Binder design against a MerR family regulator

The target is a MerR family DNA-binding transcriptional regulator from Comamonadaceae.

Target sequence: MRISELARRADVTVHALRHYERLGLLLPARNAAGYRDYPESMRREVVFIAMARRIGFSLPAIAELLPAYRAGRLSITRMTDALEERTAALDQEIARLQALRAQVIEHADWLRAQRPQRAAMPSKKAKQAPWPGAKEKRR

Starting minibinder sequence: NPDEIVAALAYFLALVLLNQARNADGDDGERGVRRVFRELKRFYRRRGLAPALRAIEAFERAEQ

Predicted starting complex, target first:
């Protein structure tokens, strides 16, 4: 089949298929006329890549699994290990986002304390402590 | 979208398990394919994961 038909059957863009080819994940043959030809087995490989990408596997991780998938030798143990690695990566991302959220909260609170004290203040003055001149160490 | 991720997981597991089952010879391969669909549908049905169950059912129809 042609690349546009493969894209349609696998529910991916032609751009994605070209990208997979550039990475060496797809190696289409050429027909007698010299055009790229995509066998039906390659549709299943494209769907494998696309579904693994949706789950959040990196393209290098997919490239590592793909030869075993093609050979029908992608074992349950290997697949379980890959999913456990994906889980560990998700745990790291959750921790990173939680740390980011805490930093955003802290910066918002600091900025709120810098507001002008004109309209919300009683007749008695209130002021924020002077900026100390020391700089916060970056991460 | 969580529903799309759960459906992708179902599809991904089905692709891998069916690829492995199809490499078995003769009647064992056919039984292996039927078992994979039965077990996946049982798994997702018990957990109420309707998007995954629909993905498995659509996959099964496409493979017939």
């Amino acid at each position: 089949m042609r690349i546009s038909e493969l894209a349609r059957r696998a529910d991916v863009t032609v751009h994605a298929l070209r990208h997979y080819e550039r990475l060496g994940l797809l190696l289409p043959a050429r027909n007698a006329a010299g055009y790229r030809d995509y066998p039906e087995s390659m549709r299943r490989e494209v769907v494998f890549i696309a579904m693994a990408r949706r789950i959040g596997f990196s393209l290098p991780a997919i490239a590592e699994l793909l030869p075993a998938y093609r050979a029908g030798r992608l074992s349950i143990t290997r697949m379980t290990d890959a999913l456990e690695e994906r889980t560990a990566a998700l745990d790291q991302e959750i921790a990173r986002l939680q740390a980011l959220r805490a930093q955003v909260i802290e910066h918002a609170d600091w900025l709120r304390a810098q507001r002008p004290q004109r309209a919300a203040m009683p007749s008695k003055k209130a002021k924020q402590a002077p900026w100390p001149g020391a700089k916060e160490k970056r991460r | 979208n969580p529903d799309e991720i759960v459906a992708a997981l179902a599809y991904f597991l089905a692709l891998v398990l069916l690829n492995q089952a199809r490499n078995a010879d003769g009647d064992d391969g056919e039984r292996g394919v039927r078992r994979v669909f039965r077990e996946l549908k049982r798994f997702y049905r018990r957990r109420g994961l309707a998007p995954a169950l629909r993905a498995i059912e659509a996959f099964e129809r496409a493979e017939q």

Every structure and every verdict on binding here is computed, not measured.

Trial 1, Phe12Trp + Val16Ala, outperforms the start in silico and becomes the working design. Both positions lie on the binder's first helix. Trp12 keeps the old phenylalanine's contacts with target Phe48, Met51, Ala52, Ile55 and Phe57 and extends to Met79 and Leu83. Ala16 gives up target Phe48 and Leu74 but retains Met79. The larger ring plausibly fills this hydrophobic pocket better while alanine makes room, though their contributions cannot be separated.

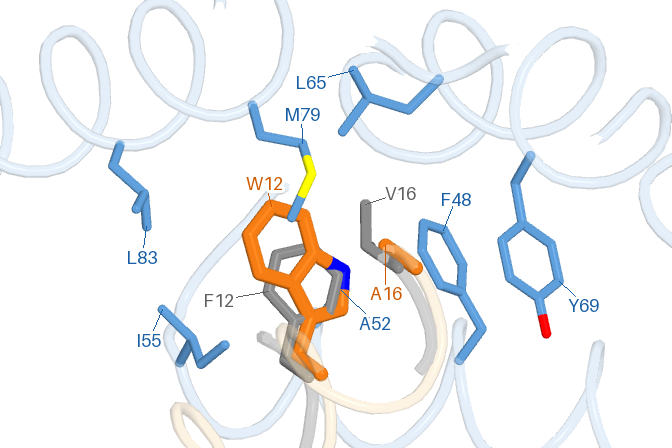
Phe12Trp + Val16Ala near target Phe48, Ile55, Met79 and Leu83, with old side chains gray, new ones orange and target residues blue. These views use one predicted model apiece and draw its polar contacts as dashes; a bond that most other predictions lack is treated as absent in the text.

Trial 2 makes Tyr11Phe + Arg22Glu, and the modelled interaction is about unchanged. Phe11 stays against target Met51 but loses Val47. Glu22 turns a like-charge encounter with target Arg44 into a salt bridge, while binder Asn23 loses a hydrogen bond to the target's Ala71 backbone. Gains and losses may cancel, and neither edit is kept.

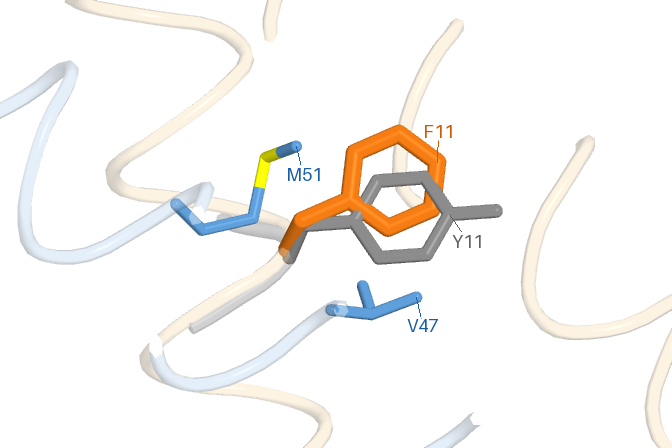
Tyr11Phe beside target Val47 and Met51.

In trial 3, Trp12Glu is strongly disfavored by the calculation. The binder can no longer be placed reliably on the target. Glutamate removes a broad nonpolar surface and offers a charge to a hydrophobic pocket, where shedding water would be costly. This lone edit marks binder position 12 as an anchor, and tryptophan stays.

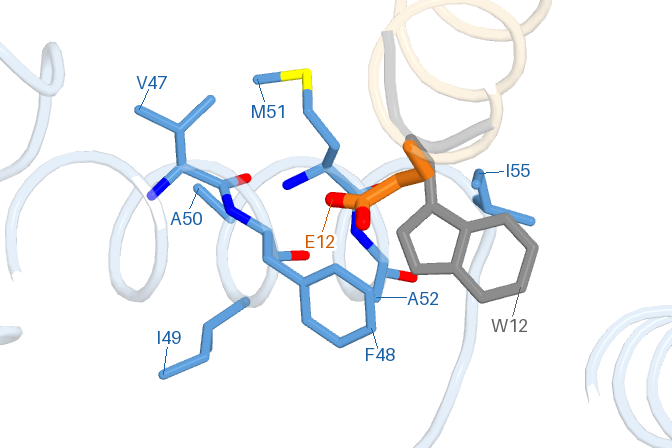
Trp12Glu, laid onto the earlier design's pose, near target Phe48, Met51, Ala52 and Ile55.

Trial 4, Leu9Ile + Tyr11Phe + Arg22Leu, underperforms in silico and is dropped. Ile9 meets target Ile55 as leucine did, Phe11 again loses Val47, and Leu22 only grazes Arg44. Binder Asn23 also loses its bond to target Ala71. Since trial 2 tolerated the same losses, Ile9 or Leu22 may be responsible, but the contacts do not say which.

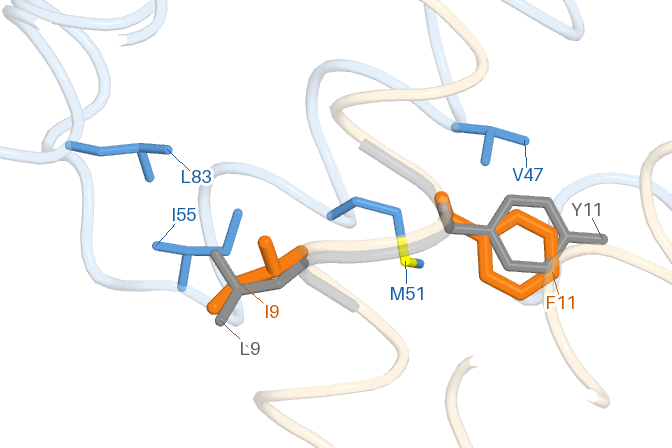
Tyr11Phe and Leu9Ile with target Val47, Met51, Ile55 and Leu83.

With Tyr11Phe + Trp12Glu in trial 5, the modelled interaction gets much weaker. Again no dependable binding arrangement emerges. Trp12Glu did this alone, and a more hydrophobic neighbor evidently cannot replace the ring in the pocket. The working design stands.

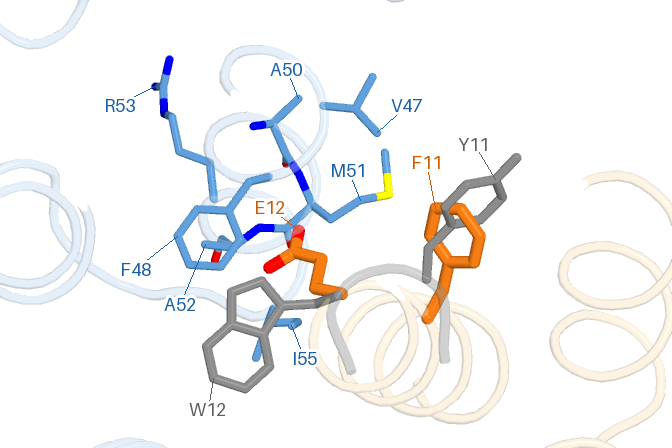
Trp12Glu + Tyr11Phe, laid onto the earlier design's pose, near target Val47, Phe48, Met51 and Ile55.

Trial 6 is Asn23Val, which is expected to help and joins the working design. Near the end of the binder's first helix, asparagine hydrogen-bonded to the backbone of target Ala71 and rested against Gly72. Valine keeps only the Gly72 contact, and binder Glu63 gains a salt bridge with target Arg43. A compact nonpolar group may suit this turn of the target better than an amide, or the benefit may come from a small shift in seating.

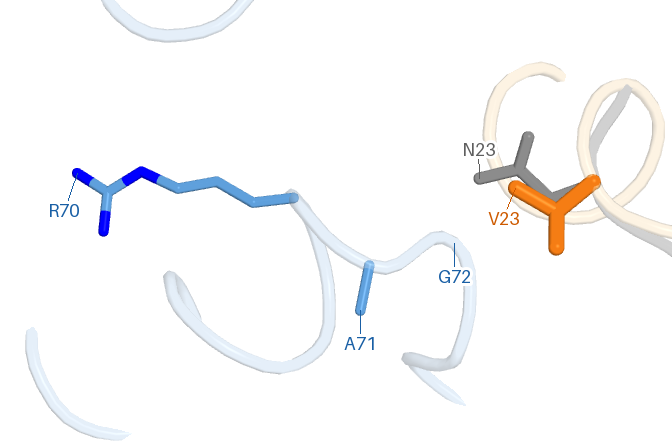
Asn23Val beside target Arg70, Ala71 and Gly72.

The calculation is indifferent to trial 7, Glu4Arg + Asn19Gln + Glu30Asp. Arg4 reaches target Arg54, adding contact but also like charge. The longer Gln19 still lies against target Tyr69, while its hydrogen bond moves from that residue's backbone to Arg70's. Binder position 30 stays clear of the target. These look like even trades, and none is carried forward.

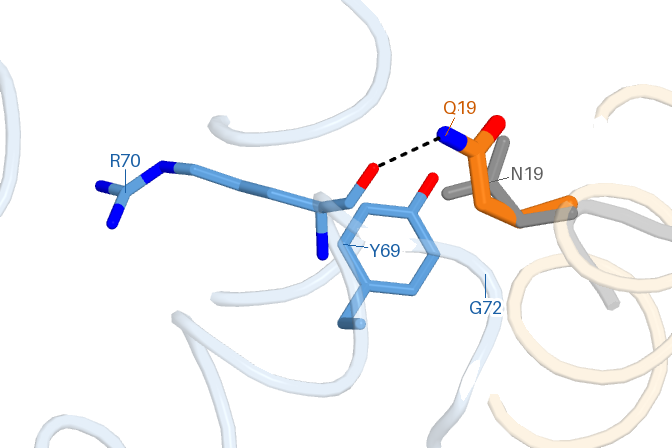
Asn19Gln with target Tyr69, Arg70 and Gly72.

Trial 8, Glu4Arg + Ala62Leu, performs on a par with the working design in silico. Unlike glutamate, Arg4 lies along target Arg54, where repulsion may offset the added contact. Position 62, on the binder's third helix, makes no lasting contact as either residue. Both edits are left out.

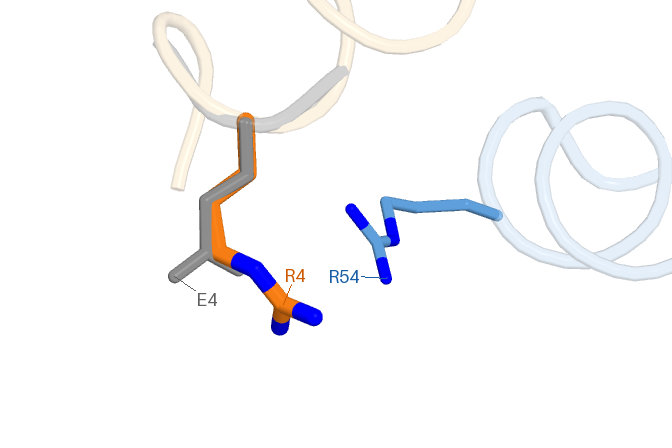
Glu4Arg beside target Arg54.

In trial 9, Ala16Ile + Gln20His + Arg22Tyr is expected to hurt. Ile16 adds target Phe48 and Leu74 to alanine's Met79 contact. His20 brushes only target Gly72, where glutamine also skimmed Leu74, Ser75 and Ile76, and Tyr22 does not engage the target. Isoleucine may crowd the space beside binder Trp12, though either other edit could be the cause. The set is discarded.

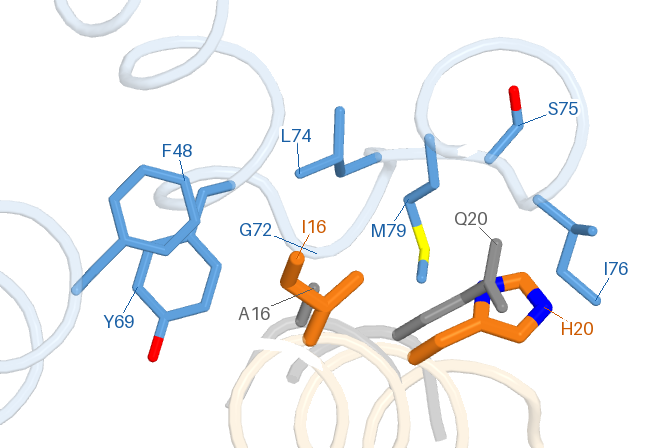
Ala16Ile and Gln20His near target Phe48, Gly72, Leu74 and Met79.

Ala16Gly + Asp25Tyr, trial 10, leaves the modelled interaction much as it was. Gly16 has only glancing contact with target Tyr69, Leu74 and Met79, and position 25, in a binder loop, remains off the interface. Position 16 seems to need little side chain. The working design keeps alanine, generally the better helix former, along with Asp25.

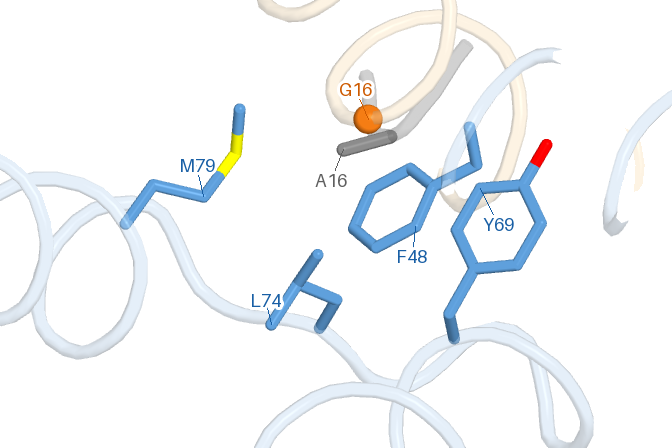
Ala16Gly with target Phe48, Tyr69, Leu74 and Met79.

Trial 11 tests Ala62Leu alone, and it is expected neither to help nor to hurt. Neither side chain settles against the target, so the edit is not kept. This suggests that Glu4Arg was also close to neutral in trial 8.

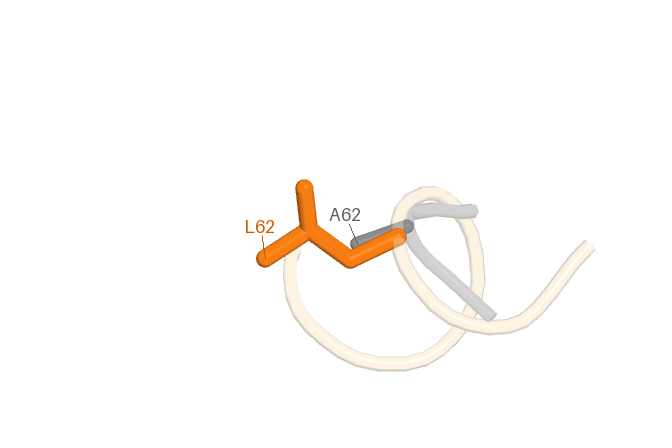
Ala62Leu, with no target residue close enough to be drawn.

Trial 12, Leu13Gln + Glu63Arg, is disfavored by the calculation and set aside. Gln13 leans on target Met79, where leucine only grazed Met79 and Leu83, placing a polar group at the pocket's nonpolar rim. Arg63, at the end of the binder's third helix, loses glutamate's salt bridges with target Arg43 and Arg44. Reversing that charge is a likely cost, although it is not tested alone.

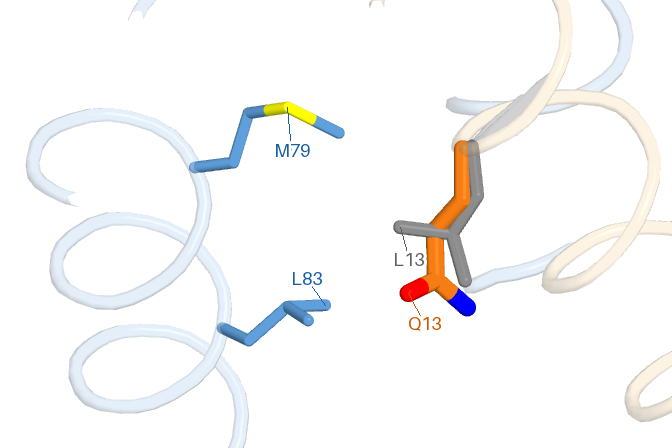
Leu13Gln beside target Met79 and Leu83.

For trial 13, Tyr11Lys + Asn19Gln + Gly29Ala, the modelled interaction gets stronger, and all three edits enter the working design. Lys11 preserves the contact with target Met51, presumably through its hydrocarbon stem. Gln19 again shifts its hydrogen bond to the target's Arg70 backbone and touches Gly72 as well as Tyr69. Ala29 is away from the target but could steady the binder's second helix. Gln19 was part of a neutral set in trial 7, so it cannot simply take the credit.

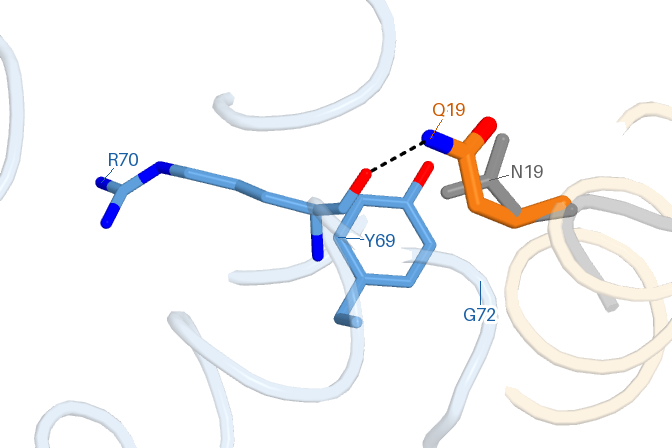
Asn19Gln near target Tyr69, Arg70 and Gly72.

Trial 14, Leu9Val + Ala58Glu + Phe59Leu, is favored by the calculation and is carried forward whole. Val9 holds the contact with target Ile55 using a shorter side chain. Positions 58 and 59, on the binder's third helix, do not engage the target before or after. Binder Gln20 gains contact with target Gly72, hinting at a subtle reseating, but the contacts explain little of the gain.

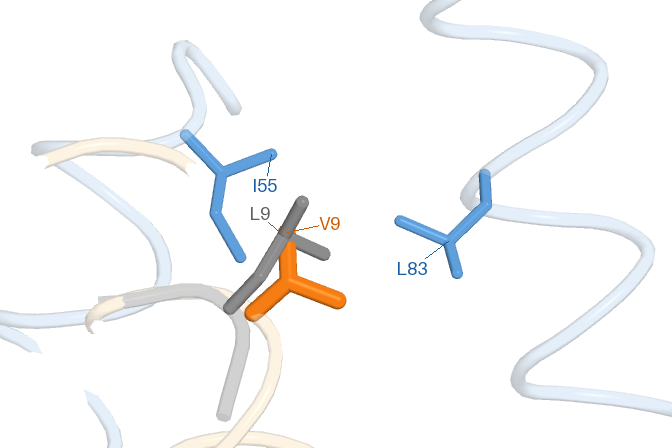
Leu9Val with target Ile55 and Leu83.

Lys11Asp + Ala62Tyr + Glu63Asp underperforms in silico in trial 15. Asp11 still meets target Met51, though with its charge on a much shorter stem, and Tyr62 merely skims target Arg9 and Arg43. Asp63 keeps the negative charge yet loses the salt bridges to target Arg43 and Arg44, suggesting that glutamate's reach matters. The edits are dropped, with the cost undivided among them.

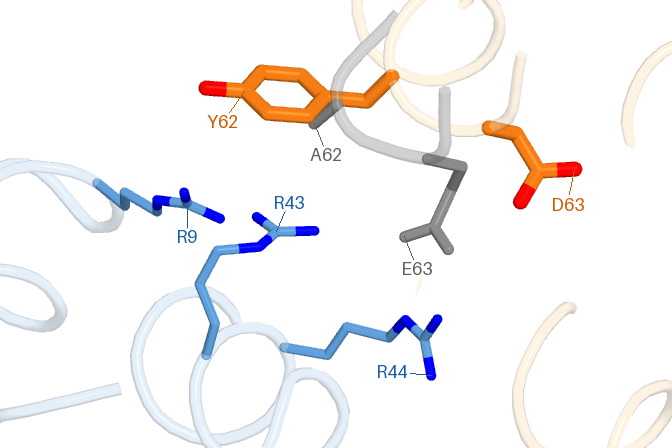
Ala62Tyr and Glu63Asp near target Arg9, Arg43 and Arg44.

In trial 16, Lys11Met + Gln20His makes the modelled interaction weaker. Met11 touches target Met51 just as lysine does. Gln20 had been resting on target Gly72 and hydrogen-bonding to the Leu74 backbone, whereas histidine bonds to the Gly72 backbone instead. The stiffer ring may fit this loop less well than a flexible amide. Neither edit is retained.

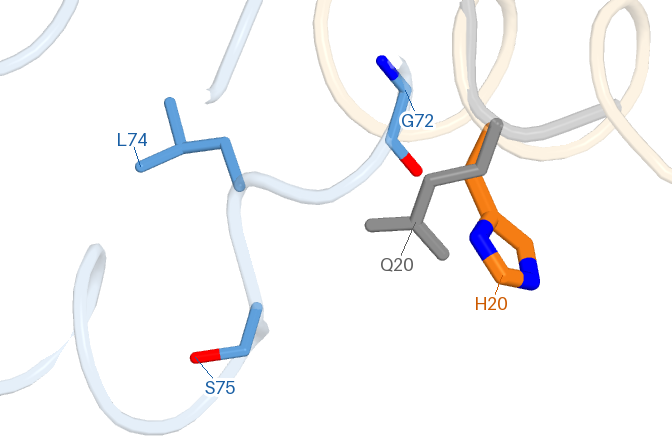
Gln20His beside target Gly72, Leu74 and Ser75.

Trial 17, Val9Phe + Leu15Ile, is expected to hurt and is not adopted. Phe9 finds no partner beyond target Ile55. Ile15 keeps target Phe48 but trades Val47 for Arg44. Binder Ala8 also loses target Met51, and Gln20 loses its bond to Leu74. Extra bulk at position 9 or altered branching at 15 may shift the helix.

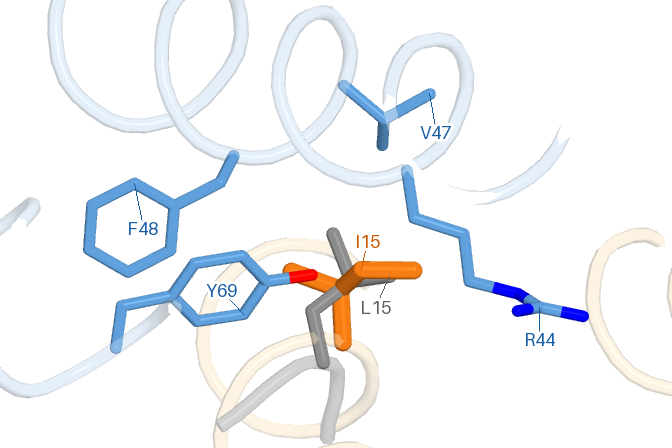
Leu15Ile with target Arg44, Val47, Phe48 and Tyr69.

Trial 18, Ala8Met + Leu17Lys + Gln20Met, underperforms by a wide margin in silico. Met8 retains target Arg54 but loses Met51. Lys17 abandons leucine's light contact with target Ile76 and Met79. Met20 stays on target Gly72 but lacks the amide that bonded to Leu74. Losses along the length of the helix may add up, and the working design is unchanged.

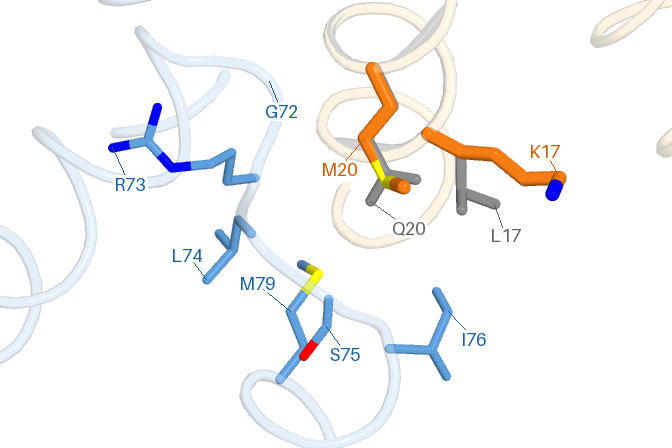
Gln20Met and Leu17Lys near target Gly72, Leu74, Ile76 and Met79.

The calculation disfavors trial 19, Val9Met + Gln20Thr + Arg22Met. Met9 keeps the contact with target Ile55, and Met22 lies against Arg44 without the old charge repulsion. The shorter Thr20 bonds to the target's Gly72 backbone in place of Leu74's. That exchange, shared with trial 16, is a plausible cost, though not an isolated one. These edits are also discarded.

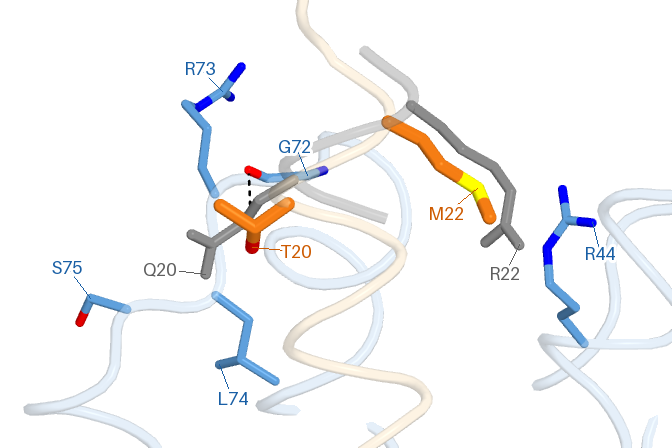
Gln20Thr and Arg22Met with target Arg44, Gly72 and Leu74.

The best design is the working design from trial 14, which far outperforms the start in silico and has a confidently predicted interface. It carries Leu9Val + Tyr11Lys + Phe12Trp + Val16Ala + Asn19Gln + Asn23Val + Gly29Ala + Ala58Glu + Phe59Leu.

Final sequence: NPDEIVAAVAKWLALALLQQARVADGDDAERGVRRVFRELKRFYRRRGLAPALRAIEELERAEQ

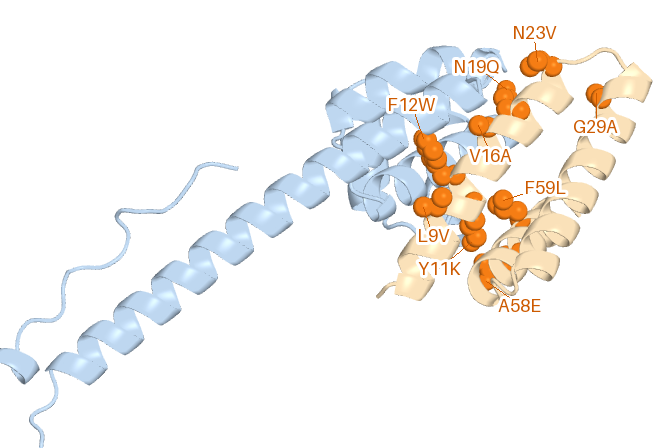
The whole final complex, with the target pale blue, the binder pale orange and side chains that differ from the start as orange spheres.

The predictions favor a helix anchored by a large aromatic side chain at binder position 12, here tryptophan, in the pocket of target Phe48, Ala52, Ile55, Phe57, Met79 and Leu83. Around it they favor modest nonpolar residues: Ala8 by target Met51 and Arg54, Val9 on Ile55, Leu15 on Val47 and Phe48, Ala16 by Met79, and leucines at 13 and 17. Binder position 11 accommodates lysine against target Met51.

Farther along, the predictions favor glutamines at binder positions 19 and 20, bonding to the backbone of target Arg70 and Leu74, and valine at 23 beside Ala71. On the third helix they favor Glu63, which has the charge and length to pair with target Arg43 and Arg44. Apart from positions 12 and 23, these preferences rest on grouped edits and are less certain.

The clearest thing to avoid is glutamate in place of the anchor. Every variant that replaces Gln20 or Glu63, or puts something larger than alanine at 8 or back at 16, is also predicted to bind more weakly, as are those enlarging Val9. Relieving the like-charge pairing of binder Arg22 with target Arg44 brings no predicted gain in any combination tried.